# Design review: a minibinder for an HD superfamily hydrolase

This site on an HD superfamily hydrolase from Desulfovibrionaceae posed a mixed chemical problem. Its largely helical surface set arginines and glutamates beside nonpolar side chains, and covering such a surface can cost charged groups the water that stabilizes them.

Target sequence: MNTLAVVSTGSSPHEKAGSDIYPLENFWFPTFSGSLFDVLDHTTRDINIRDIAHSLSMQCRFGGHCQRYYSLAEHCVILSRLVDKRLALCALLHEAAHAYVQEMSVPLRPLLEGYQELAQRIWGTVAKRFHLPATLPEAIRKSDLRLLATEIEFLLLPTPKPWLPGVRPYTLEALGIKHSKQLGLLPREARQHYLERFAELVV

Starting binder, 74 residues: MDLSEISSGDIGDYPFPSERSRELARQLQAALNEVRALLASDGGDSERLDDLFDEVIAIKLQLEASIAEDEAAA

Computed backbone of the complex, before any changes:
């Protein structure tokens, strides 16, 4: 009855080399700064602005379907300049949980069991770390929606029907740029701008 | 007072209430200048930046407390 007994079974959780599937034995991963972040067990001491800036600069928005690279980090810097000065740090950091639980496209999120709850828990830790409100202020949500409409206009091909009917995009003047081609910083520059903006806002 | 002005202004001309507040403001400006220099050189690669941000925040809090004490004493 044994036709394929040659297959060696890697039943040990520590099996190594040549395995395409790795048993999950922990919930931590290494960050850019060399720290360990446990997705289920972390404190404010595990939140590091360099890890946030790096990870957000390396994550392209729109699931990478935009016509050129455009990062979460660049989005956050722009948003921080569009809101009231008192809200700017919160706007800069509003995507920071995605440094630790990667951004999923909006229509996918409700289909992913546990994703929104985990992201919200990590946001709670980020908000405590930087003394921000746990609930995102409505003014930030409104500006973020308008910025999304702006990004759709400049970074995606036209669609047969509008994604955000009734939402007015920002003008190039409001963004402080002359041409839409000024959007799309590469990761290293986007990270630098993010950290420069953070330095401006923490004083 | 808007502390963001410290990062771009001439500290010597600002009317700080005390010499303690003036010295803390100079320390804050120096730390922010080092942050900018480090970011210009490596874009955020260096662990030194983590220490600098902690230092900036600590000095800022000390400066705010010093200014509040000066104003309460006036």
């Amino acid at each position: 009855m044994n036709t394929l007994a040659v297959v060696s079974t890697g039943s040990s959780p520590h099996e190594k080399a040549g395995s395409d599937i790795y048993p999950l034995e922990n919930f931590w991963f290494p960050t850019f700064s060399g720290s360990l972040f446990d997705v289920l067990d972390h404190t404010t001491r595990d939140i590091n602005i360099r890890d946030i800036a790096h990870s957000l600069s390396m994550q392209c928005r729109f699931g990478g379907h935009c016509q050129r690279y455009y990062s979460l980090a660049e989005h956050c810097v722009i948003l921080s300049r569009l809101v009231d000065k008192r809200l700017a740090l919160c706007a800069l950091l509003h995507e920071a949980a995605h440094a630790y639980v990667q951004e999923m496209s909006v229509p996918l999120r409700p289909l992913l069991e546990g994703y929104q709850e985990l992201a919200q828990r990590i946001w709670g830790t980020v908000a405590k770390r930087f003394h921000l409100p746990a609930t995102l202020p409505e003014a930030i949500r409104k500006s973020d929606l308008r910025l999304l409409a702006t990004e759709i206009e400049f970074l995606l091909l036209p669609t047969p029907k509008p994604w955000l009917p009734g939402v007015r995009p920002y003008t190039l003047e409001a963004l402080g740029i002359k041409h839409s081609k000024q959007l799309g910083l590469l990761p290293r520059e986007a990270r630098q701008h993010y950290l420069e903006r953070f330095a401006e806002l923490v004083v | 007072m808007d502390l963001s002005e410290i990062s771009s202004g001439d500290i010597g001309d600002y009317p700080f209430p005390s010499e303690r507040s003036r010295e803390l403001a100079r320390q804050l400006q120096a730390a922010l200048n080092e942050v900018r220099a480090l970011l210009a050189s490596d874009g955020g690669d260096s662990e030194r930046l983590d220490d600098l941000f902690d230092e900036v925040i600590a000095i800022k809090l000390q400066l705010e407390a010093s200014i509040a004490e000066d104003e309460a004493a006036a």

All structures and outcomes came from computing and comparing predicted interfaces, not from measurement. In each round a script edited the reference, meaning the best design so far. Residues belong to the binder unless labelled as the target's.

## Helix 2 and the loop leading to helix 3

Round 1 made L39I+E47D+L49D, and predicted binding was far weaker. L39 on helix 2 had rested against target L195 and E196, and L49 on helix 3 against target R50 and L195, while E47 was peripheral. The variant could not be placed reliably. Putting a charge at position 49 beside a target leucine was a plausible cause, though no edit was isolated.

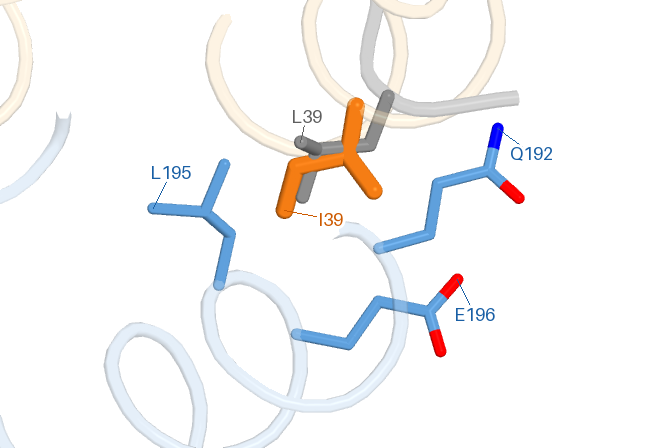
L39I beside target Q192, L195 and E196, with the old side chain gray, the new one orange and target residues blue. Each close-up shows one of several predicted models, with close polar atoms joined by dashes; a bond that most other predictions lack is treated as absent in the text.

Round 2 made the loop edit D45E, and predicted binding improved, giving a new reference. The longer acid kept the backbone hydrogen bond to target R50 and the salt bridge to target R188, but dropped the bridge to target R191. G44 lost its bond to target R50, while F53 gained contact with target L195 and I57 with target V202, suggesting that helix 3 sat better.

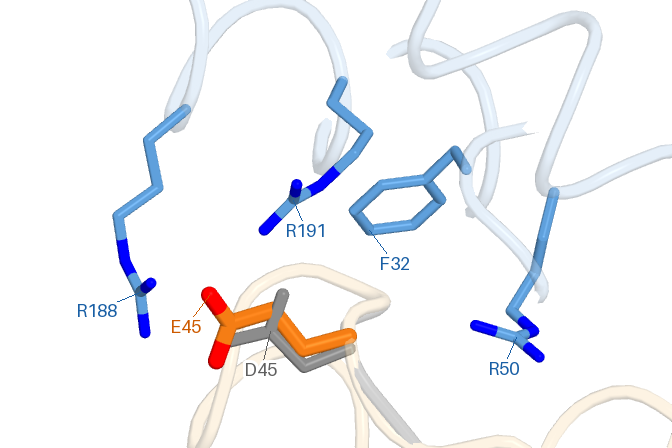
D45E with target F32, R50, R188 and R191.

With G44S included in round 3, the binder was expected to fall far short of the reference. The loop glycine had only grazed the target, whereas serine hydrogen-bonded to target R191. However, D42 lost its backbone bonds to target R188 and R191, and G43 its bond to the latter. The turn may have needed a backbone shape that glycine adopts more easily.

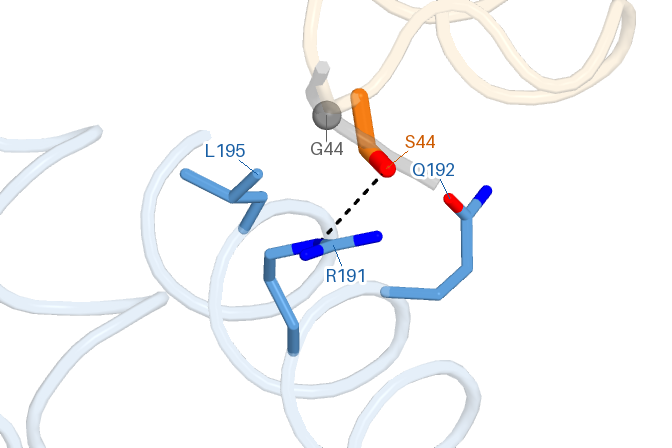
G44S with target R191, Q192 and L195.

Round 4, D42S+E45K+S46N, read as a loss in predicted affinity. Position 42 gave up its backbone bonds to target R188 and R191, and position 46 its bond to target R50. K45 lay against target R191 but could not reproduce the salt bridge to target R188. A positive charge among arginines was probably unfavorable, although the other edits could have contributed.

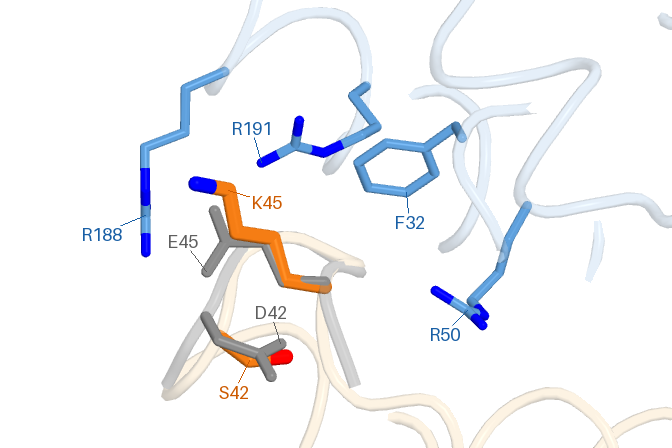
E45K and D42S with target F32, R50, R188 and R191.

## The helices and the rim of the site

For the binder carrying E47P+L61F in round 5, modelled association was favored over the reference, and both edits were kept. Position 47 only brushed target R50 before and after, and neither residue at 61 made a lasting contact. The contacts did not explain the gain, although proline can suit the first turn of a helix.

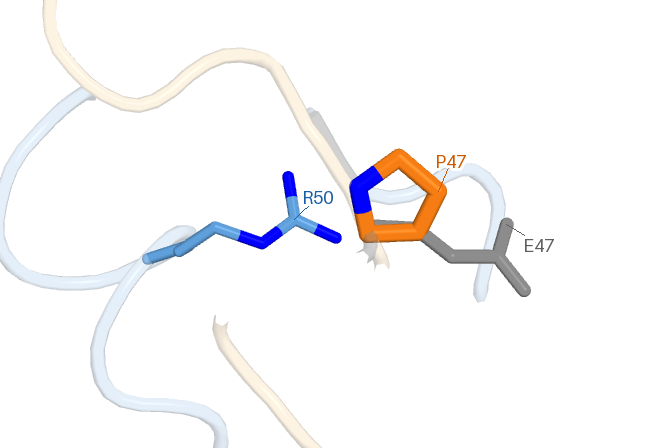
E47P near target R50.

Once E5L+L28Q+E45D was made in round 6, the binder was predicted to grip more tightly, and it became the reference. Position 5 on helix 1 stayed clear of the target, while Q28 on helix 2 settled against target V203, which leucine had scarcely reached. D45 bridged both target R188 and R191, where E45 had by then bridged only the latter. I6 also met target V203, and S7 hydrogen-bonded to the backbone of target E200. Recruiting helix 1 may have helped; the return to aspartate could not be credited, especially given round 2.

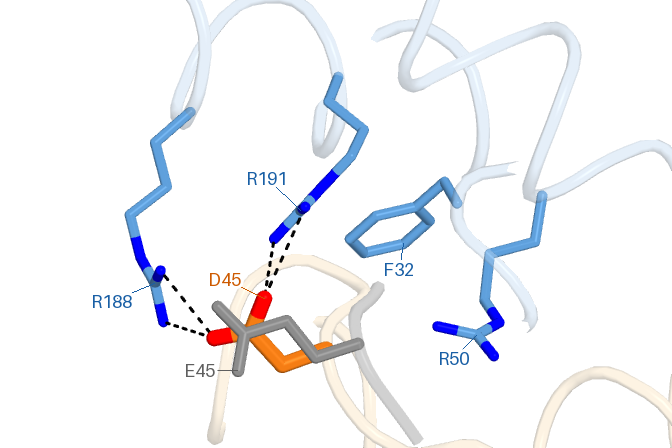
E45D with target F32, R50, R188 and R191.

Predicted binding after E69A in round 7 was about the same, so the reference stood. Neither side chain engaged the target from this position late in helix 3, which probably made the charge dispensable.

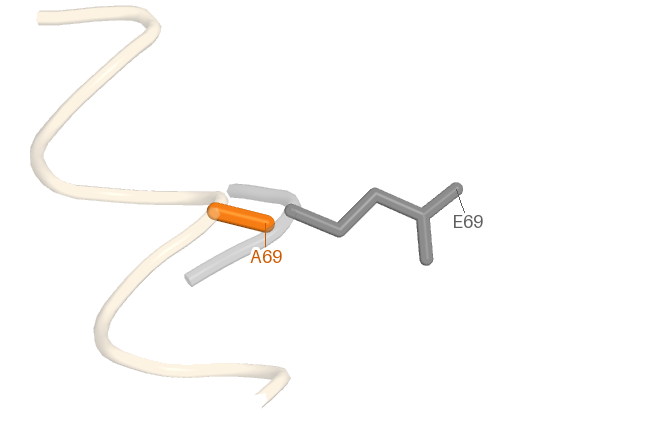
E69A, with no target residue close enough to draw.

## The turn facing the target's arginines

Round 8 made S46I, and predicted binding deteriorated sharply. Both residues only skimmed target R50. Despite some new contacts elsewhere, D42 lost its backbone bond to target R188 and S7 its hold on target E200. The bulky, branched side chain may have distorted the loop and shifted the binder.

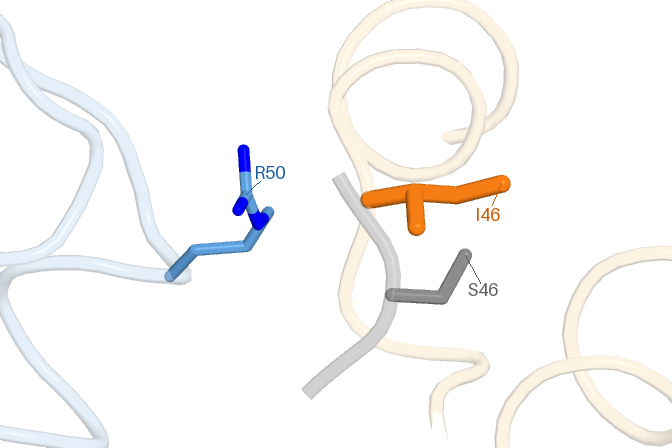
S46I near target R50.

With S7D+G43A included in round 9, the binder was expected to underperform the reference. D7 lost serine's hydrogen bond to the backbone of target E200, possibly because the two acids repelled each other. A43 kept the backbone bond to target R191 and added contact with target R188 and Q192, but L39 lost its bond to target Q192. Either edit could have been responsible.

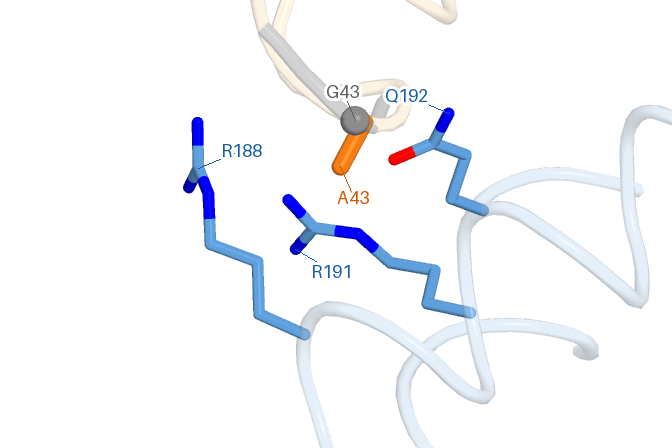
G43A with target R188, R191 and Q192.

Round 10, R36F+G44S, read as a large loss in predicted affinity. On helix 2, F36 reached target A199 and E200, where arginine had made no stable contact. S44 traded glycine's backbone bond to target R50 for a bond to target R191. As in round 3, D42 and G43 lost their backbone bonds, pointing to the serine, and D45 also lost its bridge to target R188.

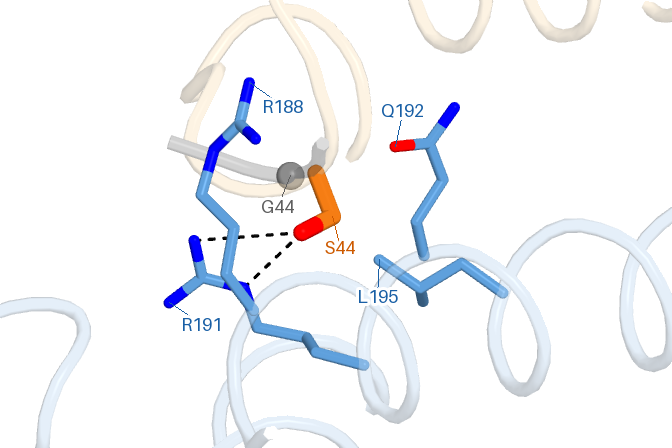
G44S with target R188, R191, Q192 and L195.

For the binder carrying V35I+D42G+G44S in round 11, modelled association was disfavored relative to the reference. Position 35 remained at the fringe of target A199, and G42 lacked the backbone bond to target R188. S44 again bonded to target R191 while G43 let go of it. The loss was milder than in the other G44S rounds, for reasons the contacts left unclear.

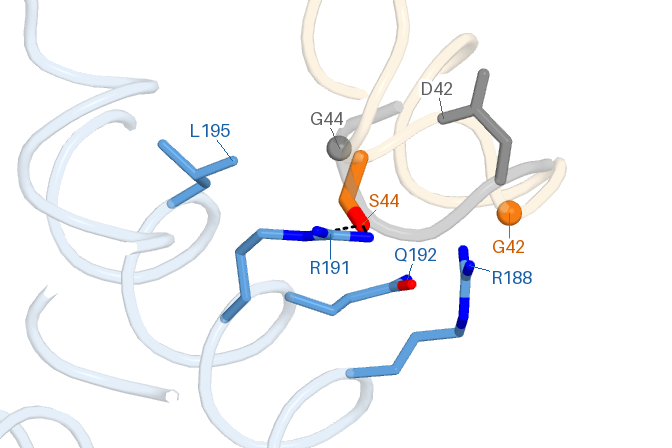
G44S and D42G with target R188, R191, Q192 and L195.

## Helix 3 at the target's C-terminus

Once K60E+F61Y was made in round 12, the binder was predicted to grip more loosely than the reference. K60 had lain against target V202 and hydrogen-bonded to the backbone of target V203; glutamate touched that residue but could not donate the bond. F61, which in this reference rested on target F130 and H131, became a tyrosine with no lasting contact. Both the charge reversal and the added hydroxyl were plausible causes.

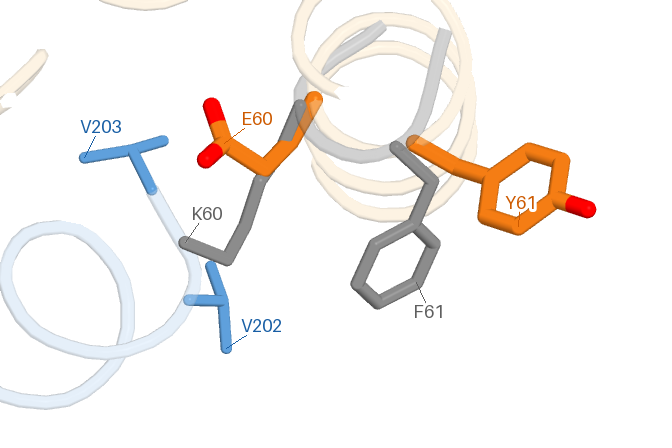
K60E and F61Y with target V202 and V203, the old binder laid onto the new pose.

## The loop and the face of helix 2

Predicted binding after S46A in round 13 was essentially unchanged, and the edit was not kept. Alanine, like serine, made only glancing contact with target R50. Alongside isoleucine in round 8 and asparagine in round 4, this suggested that small size mattered more here than the hydroxyl.

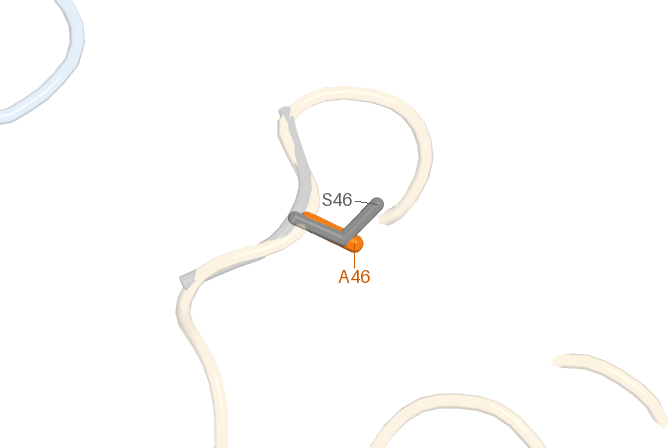
S46A, with no target residue close enough to draw.

Round 14 made L39K+D42N+G43R, and predicted binding deteriorated greatly. L39 had covered target L195 and E196, while the D42 and G43 backbones had bonded to target R188 and R191. No dependable placement emerged for the variant. Extra positive charge near the arginines and loss of the leucine's packing were likely contributors.

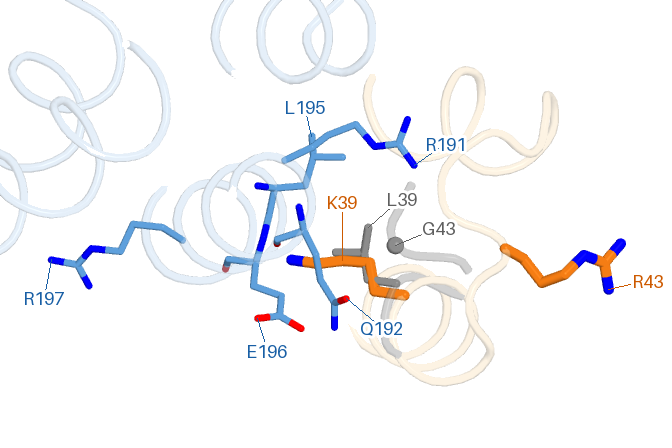
L39K and G43R with target R191, Q192, L195, E196 and R197, the variant laid onto the earlier design's pose.

With Q28E+G43N included in round 15, the binder was expected to trail the reference by a wide margin. E28 largely withdrew from target V203, and N43 lost glycine's backbone bond to target R191. F53 also left target L195, and I57 left target R129. An altered turn or an acid near the target's C-terminus could have shifted the binder.

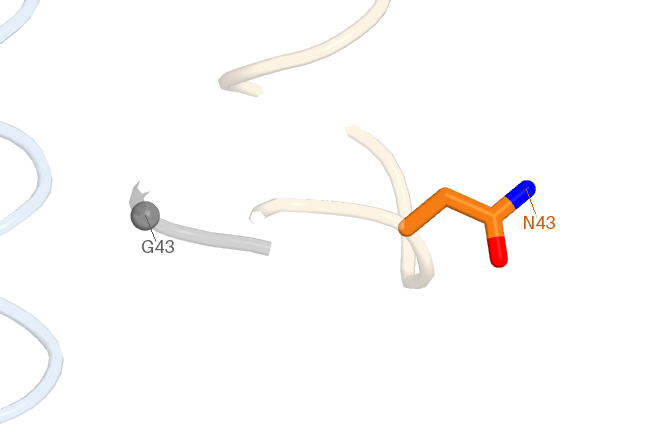
G43N, the old binder laid onto the new pose, with no target residue close enough to draw.

## The interface as a whole

The best design came from round 6 and was predicted to bind far better than the start. It carried E5L+L28Q+E47P+L61F, with position 45 back at aspartate.

Final sequence: MDLSLISSGDIGDYPFPSERSRELARQQQAALNEVRALLASDGGDSPRLDDLFDEVIAIKFQLEASIAEDEAAA

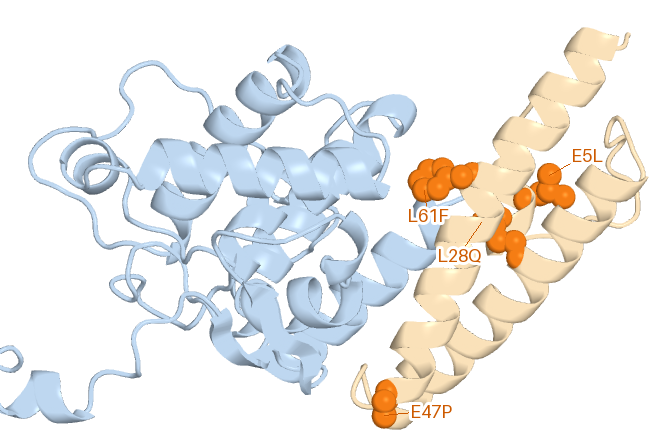
The final complex, with the target pale blue, the binder pale orange and side chains that differ from the start as orange spheres.

The predictions favored a compact, acidic turn offering backbone hydrogen bonds to target R50, R188 and R191. That meant D42, glycines at 43 and 44, either acid at 45 and a small residue at 46. Single edits supported the preferences at 44 and 46 most directly.

The favored model placed nonpolar side chains at 32, 39, 49, 53, 56, 57 and 61, mainly against the target helix spanning L195 to V202 and around target R50 and F130. D50 and D54 paired with target R50 and R129. S7 and K60 donated hydrogen bonds to the target's backbone, while I6 and Q28 met target V203. Many of these positions were never varied.

The predictions argued against serine at 44 and bulk at 46. On the less direct evidence of combined edits, they also disfavored replacing G43, positive charge in the turn, charges at 39 or 49, and acids at 7, 28 or 60.